# Changes to a minibinder against a Sordariales ubiquitin-like protease family protein

The target was a ubiquitin-like protease family profile domain-containing protein from Sordariales, or possibly one domain of it.

Target sequence: MIVKAMGSKLGLAPGRLLGATSIWSDRVAAFARAPRRRQLPVLTPSKPYLSYHDILLTSDDIVSLKYDWLTDNNIAFWEEWLEREVLPKYPRAHIVLLRPSITFLLMQAIDLKSIGSALPDFKKTTHIFLPVNDSRDRERADGGSHWSLLVVSVIDRVAFHYDSLGGANFYEAQKCTDRLGRVLGMPLRFHQMEDSPQQGNNSDCGVYVCIVMRHLLIKRLLNANSNEKVSMSMANKVIDSAGGRKEMMQIIESLRKEGERRRSLSPMSTSSKSGSSKTPPRIE

Starting binder sequence: SLIEEYQKEHKELAKFFREIRRLKKKYKLDDESQKEADELIEELKEEIQEVLKVIKILQKANQ

Every structure and binding outcome here is a prediction from a modeled interface, not a measurement.

## Candidate 1: R21E+K53I

In the binder, R21 on the first helix rested against the target's W69, while K53 on the second had no steady contact. With R21E+K53I, predicted affinity worsened. The variant could not be placed confidently on the target. Glutamate may have suited the tryptophan less well than arginine did, but K53I could also have been responsible.

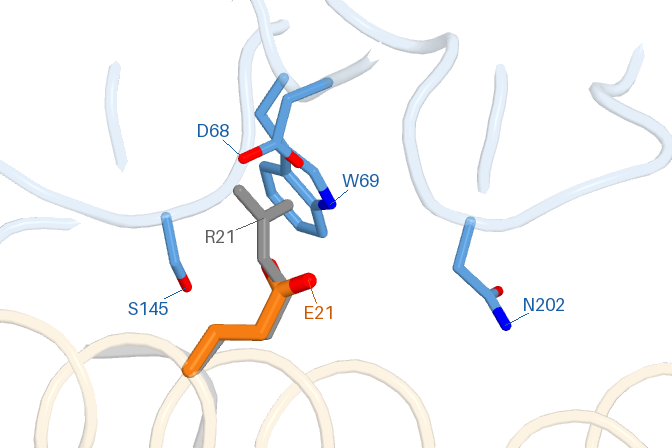
R21E beside target D68, W69, S145 and N202, with the old side chain in gray, the new one in orange and target residues in blue. In every panel, a dashed line is a polar contact in that particular model; a bond that most other predictions lack is treated as absent in the text.

## Candidate 2: Y6E+R22Y

Both changes fell in the first helix, where Y6 lay against target L17 and L18 and R22 grazed target G143 and S145. In the Y6E+R22Y variant, the predicted interaction was preserved, and the starting design remained the current lead. E6 kept only the contact with target L17, and Y22 stayed at the fringe, suggesting that neither original side chain was essential.

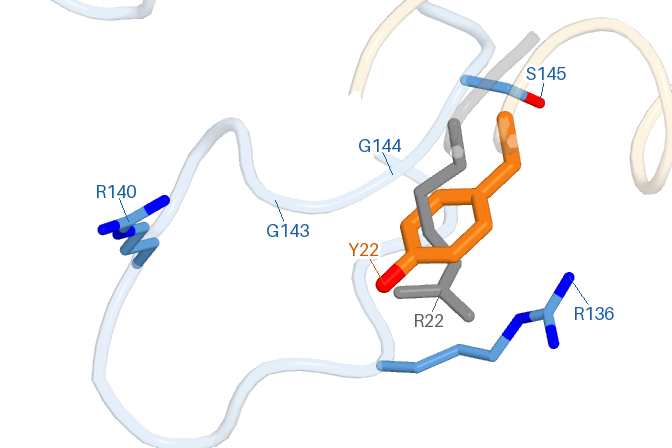
R22Y near target R136, R140, G143 and S145.

## Candidate 3: Y27E

Y27, in the loop between the binder's helices, leaned on target R37 and R38. Next to the current lead, the Y27E variant was predicted to bind worse. No reliable pose emerged. Although glutamate could in principle pair with those arginines, the tyrosine's broad ring probably offered packing that charge could not replace.

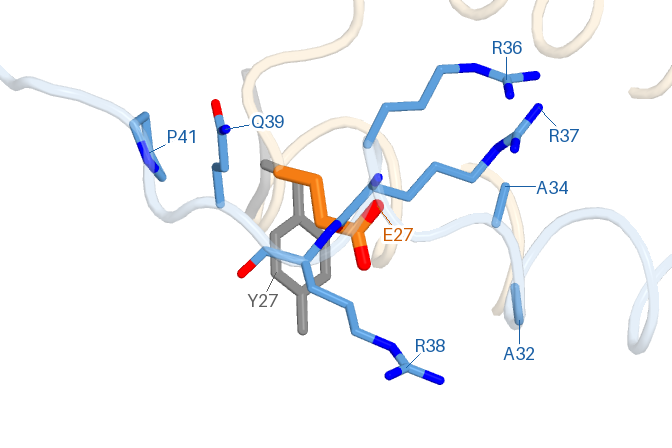
Y27E near target R36, R37, R38 and P41.

## Candidate 4: K15Q+R18T

On the first helix, K15 had no lasting contact, whereas R18 formed a salt bridge with target D134 and touched S145 and H146, close to the like-charged R136. Under K15Q+R18T, the modeled interface became weaker, with no dependable pose. Threonine lacks arginine's reach and charge, a plausible cause, though the pair also removed the positive charge at binder position 15.

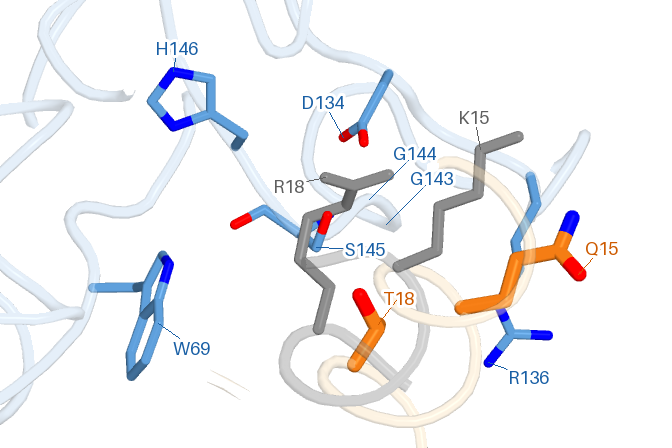
K15Q and R18T near target D134, R136, S145 and H146.

## Candidate 5: E36Y+V54G

On the second helix, E36 lay against target F31 and formed salt bridges with R36 and R37, while V54 brushed target L10, L12 and L17. The predicted effect of E36Y+V54G on binding was detrimental. The variant's placement was uncertain. Tyrosine cannot form those salt bridges and glycine tends to loosen helices, so either change might explain the result.

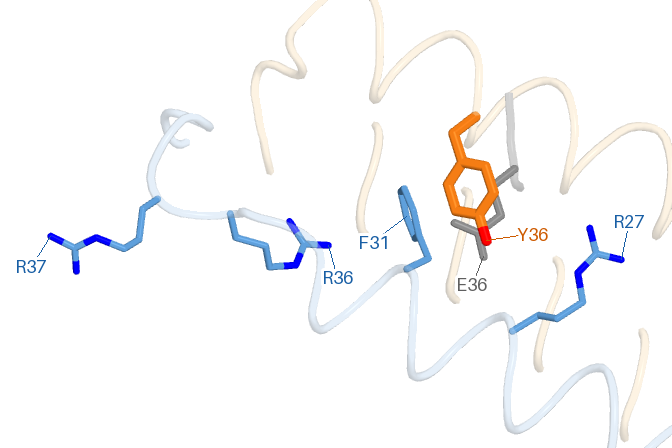
E36Y near target R27, F31, R36 and R37.

## Candidate 6: L2M

L2, at the start of the binder, only skimmed target M6. Predicted binding by the L2M variant resembled that of the current lead, and the change was not kept. M2 settled against target V3, but trading one hydrophobic side chain for another at a helix tip apparently mattered little.

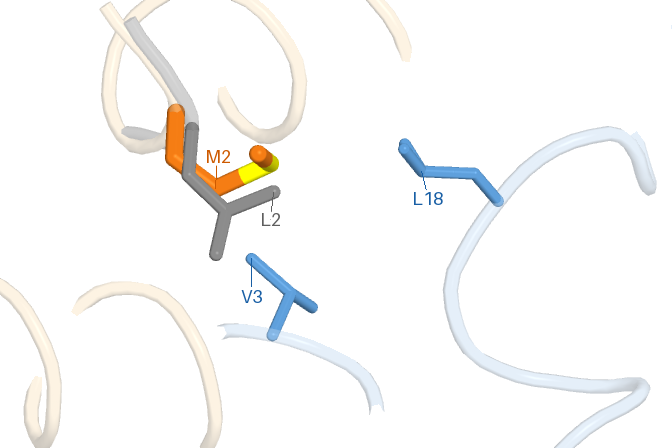
L2M near target V3 and L18.

## Candidate 7: Q7I+H10Y

Early in the first helix, Q7 had no consistent partner and H10 touched target L165. With Q7I+H10Y, predicted affinity improved, and this design became the current lead.

The binder shifted on the target. I7 met target A168, while Y10 packed against target L165 and N202 and hydrogen-bonded to Q199 and the backbone of N202. Binder K11 gained a salt bridge with target D134, as binder R18 stopped packing there and R21 left target W69. Added nonpolar surface and the tyrosine hydroxyl plausibly helped, but the credit belonged to the pair.

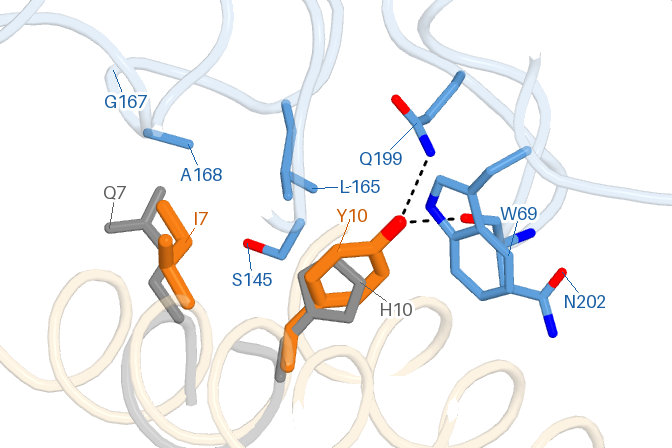
Q7I and H10Y near target L165, A168, Q199 and N202.

## Candidate 8: K11H+L52S

Besides pairing with target D134, K11 hydrogen-bonded to the backbone of target A168. L52, on the second helix, lay against the target loop of Q199, G200 and N201. In the K11H+L52S variant, the predicted interaction was greatly weakened, and no convincing pose was found. Histidine is shorter than lysine and usually uncharged, and serine has little of leucine's bulk, so both sites may have suffered.

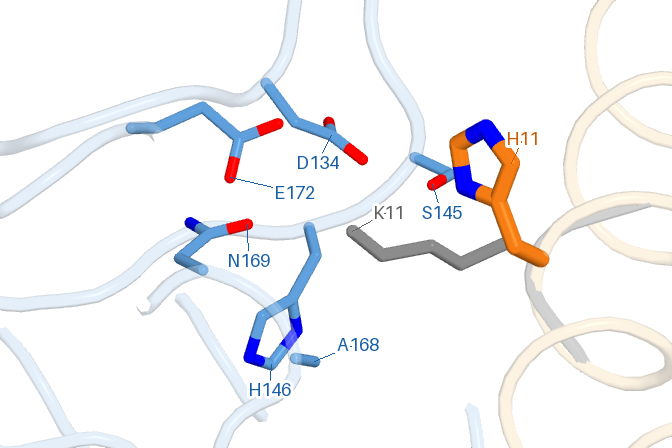
K11H near target D134, A168, N169 and E172.

## Candidate 9: K15R

K15, a helical turn beyond K11, still had no steady contact with the target. Next to the current lead, the K15R variant was predicted to bind far better, and it took over the lead.

R15 formed a salt bridge with target D134, hydrogen-bonded to its backbone and packed against target R136 despite their like charges. Binder E12 also gained a salt bridge with target R136, although Y10 lost its hydrogen bond to target Q199. Since the charge was unchanged, the gain probably came from arginine's longer reach and its flat guanidinium group, which can donate hydrogen bonds in several directions.

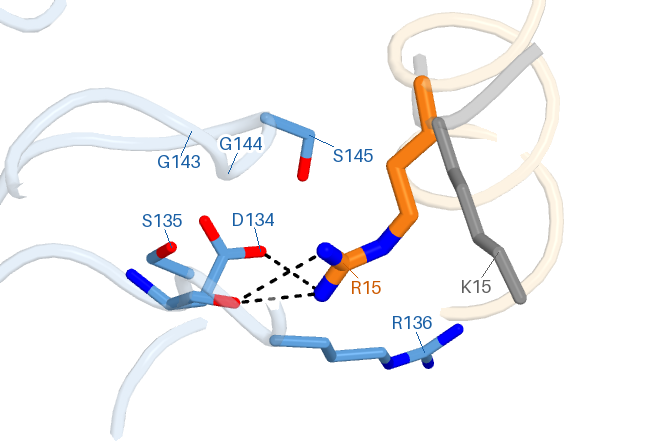
K15R near target D134, S135 and R136.

## Candidate 10: L23F+Q59R

L23, late in the first helix, sat against target F31 and A32, and Q59, late in the second, hydrogen-bonded to target Q198. Under L23F+Q59R, the modeled interface became much weaker.

Both new residues kept the old partners, and R59 added target G166. Elsewhere, however, binder R15 lost its hold on target D134 and R136. One or both larger side chains may have nudged the binder enough to break those distant contacts.

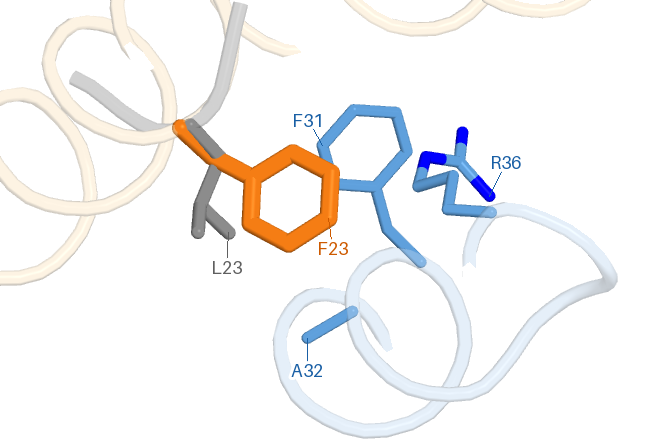
L23F near target F31, A32 and R36.

## Candidate 11: L23I

This change again replaced L23, the residue facing target F31 and A32. The predicted effect of L23I on binding was neutral, so leucine stayed. I23 touched the same target residues, suggesting that this patch accepted either shape of a similarly sized aliphatic side chain.

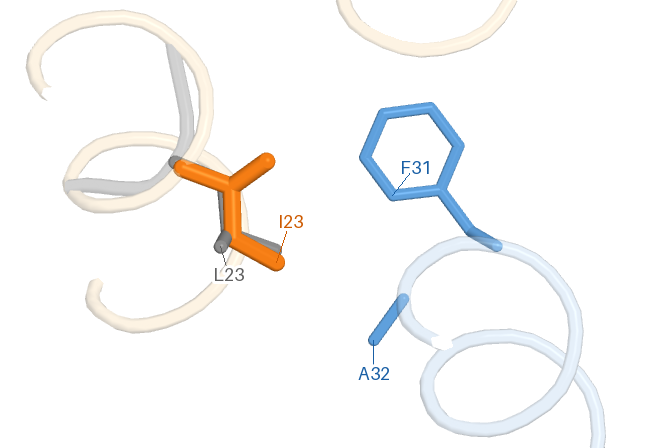
L23I beside target F31 and A32.

## Candidate 12: I7Q+I57A

I7 nestled against target L165 and A168, while I57, on the second helix, had no stable target contact in the current lead. Predicted binding by the I7Q+I57A variant trailed far behind that of the current lead.

Q7 still touched target A168 but exchanged packing on L165 for a hydrogen bond to its backbone, and A57 made no steady contact. Lost hydrophobic packing at position 7 was a reasonable explanation, though alanine might also have weakened packing between the binder's own helices.

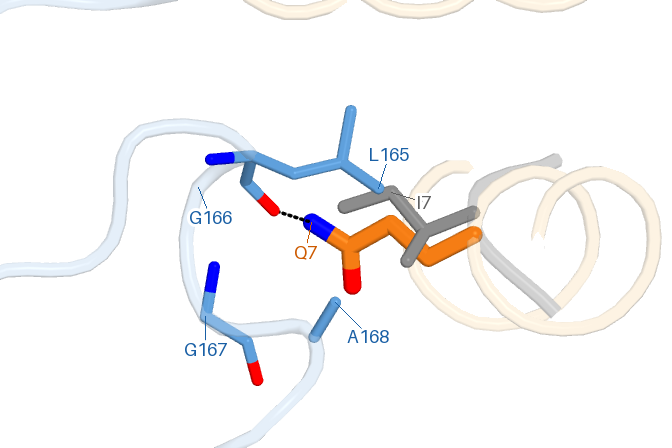
I7Q near target L165, G166, G167 and A168.

## Candidate 13: Y27E

In the current lead, the binder's loop residue Y27 rested on target L40. With Y27E, predicted affinity worsened sharply. The complex again lacked a trustworthy pose. The same outcome beside arginines and now beside a leucine suggested that the ring's packing mattered, or that tyrosine helped shape the binder's loop.

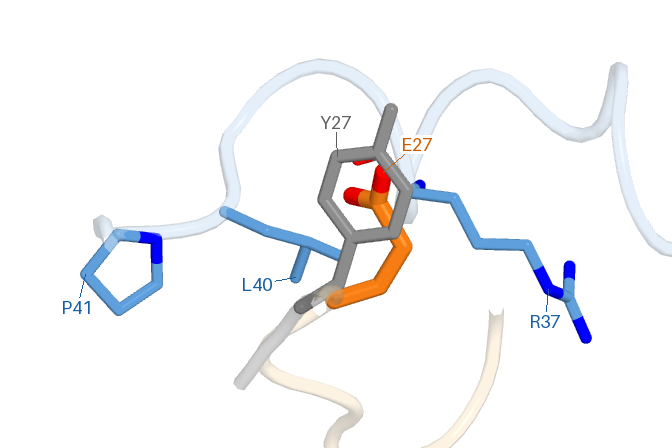
Y27E near target R37, L40 and P41.

## Candidate 14: K45A

K45, on the second helix, made only glancing contact with target N202. In the K45A variant, the predicted interaction was preserved, and the current lead was unchanged. A45 had no steady partner, so the lysine had probably contributed little.

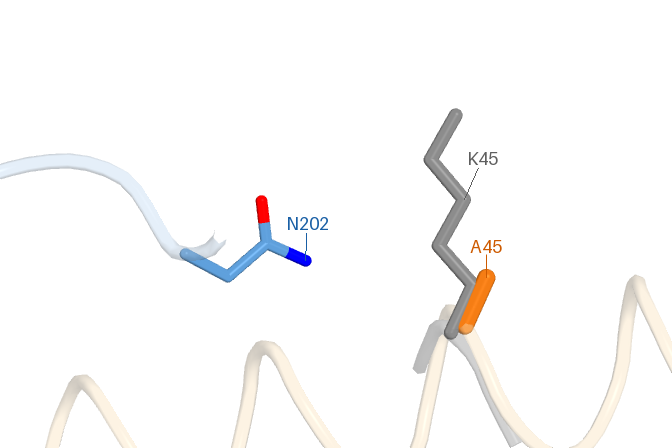
K45A near target N202.

## Candidate 15: R18Y

R18 now lay against target W69 and hydrogen-bonded to the backbone of target D142 and G144. Next to the current lead, the R18Y variant was predicted to bind far worse.

Y18 only grazed those loop residues and no longer packed on target W69. New contacts elsewhere, including binder F17 with target D68, did not compensate. Like threonine earlier, tyrosine probably could not reproduce arginine's combination of flexible reach, charge and hydrogen-bond donors.

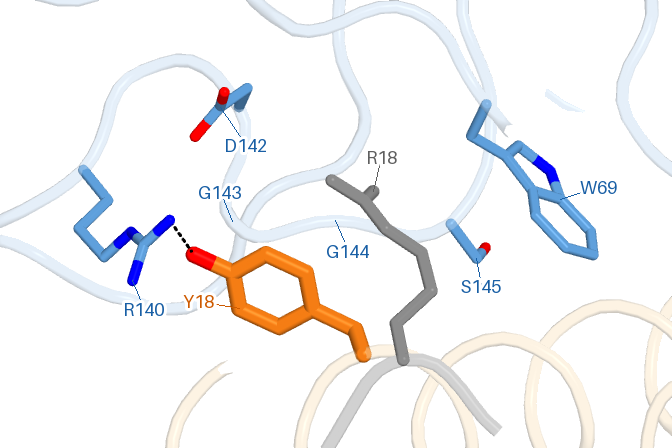
R18Y near target W69, D142 and G144.

## Candidate 16: I20V+L29Q

I20, on the first helix, packed against target V28 and F31, and L29, in the loop, lightly touched target F31, R37 and L40. Under I20V+L29Q, the modeled interface became much weaker, with no well-defined pose. One side chain shrank and the other turned polar, so either or both may have left the hydrophobic patch around target F31 poorly covered.

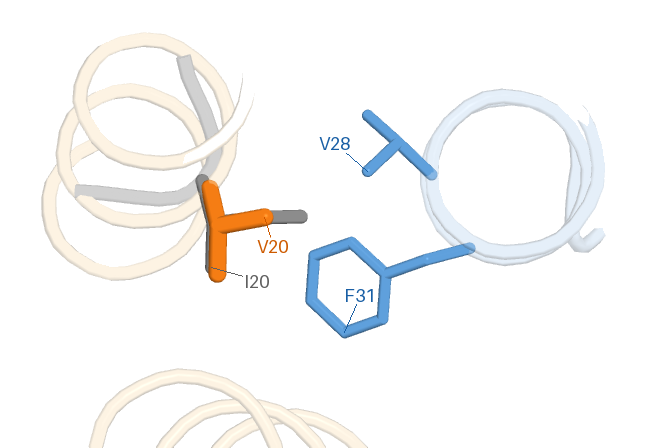
I20V beside target V28 and F31.

## Candidate 17: F16Q+Q49E

F16, midway along the first helix, spanned target T21, W24, S25 and V28, while Q49, on the second, just reached target N202. The predicted effect of F16Q+Q49E on binding was favorable, and this design became the current lead.

Q16 touched only target S25 and V28, and E49 remained marginal. Meanwhile, binder L40 gained contact with target R27, and binder E47 with target W24. Removing the bulky ring may have let the second helix settle closer, but the contacts did not clearly explain the gain, and neither change was tested alone.

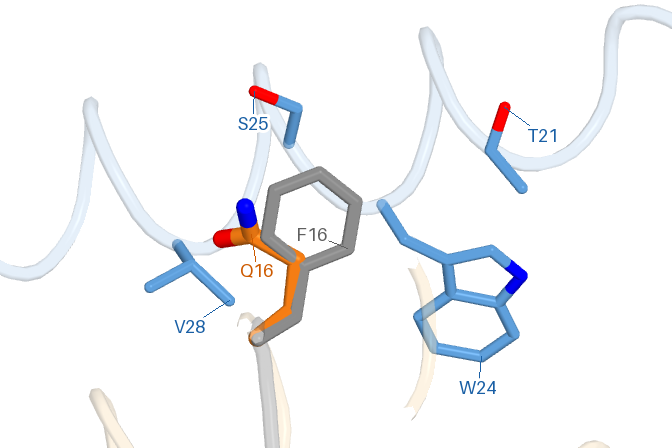
F16Q near target T21, W24, S25 and V28.

## The final design

The best design was candidate 17, carrying Q7I+H10Y+K15R+F16Q+Q49E. It was predicted to bind far better than the starting design, with a confidently modeled interface.

Final binder sequence: SLIEEYIKEYKELARQFREIRRLKKKYKLDDESQKEADELIEELKEEIEEVLKVIKILQKANQ

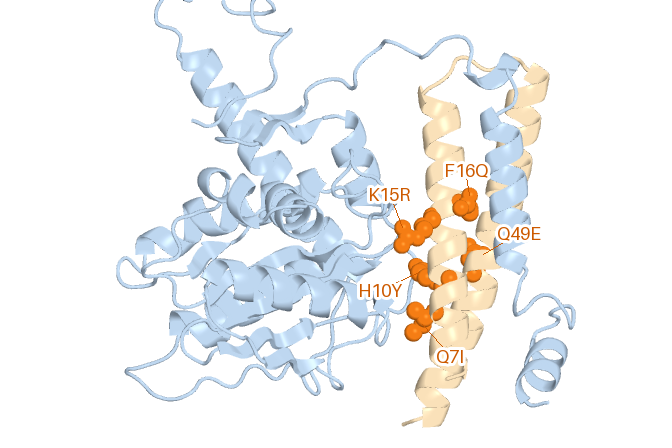
The whole final complex, with the target in pale blue, the binder in pale orange and the side chains that differ from the start as orange spheres.

## What this target wants from a binder

The predictions favored long, positively charged side chains facing the target's loop from D134 to G144. Single changes gave the clearest evidence: arginine over lysine at binder position 15, reaching target D134, and arginine over tyrosine at 18, bonding to the loop's backbone. Binder K11 also paired with target D134, though it was only changed alongside L52. Nearby, the models favored binder I7 and Y10 together, against target L165, A168 and N202.

The target helix bearing W24, V28 and F31 was covered largely by hydrophobic binder residues: L13, I20, L40 and L44. Binder E36 and E43 flanked it with salt bridges to target R37 and R27. Leucine or isoleucine served at binder position 23, tyrosine was favored over glutamate at 27, and position 16 did not need an aromatic ring, at least alongside E49. Binder positions 2, 6, 22 and 45 tolerated the changes tried.

The predictions argued against replacing binder R18 or making position 27 acidic. More tentatively, because the changes came in pairs, they disfavored removing the charge at binder positions 11 or 36, reversing it at 21, making 7, 20, 29 or 52 smaller or more polar, and enlarging 23 and 59 together.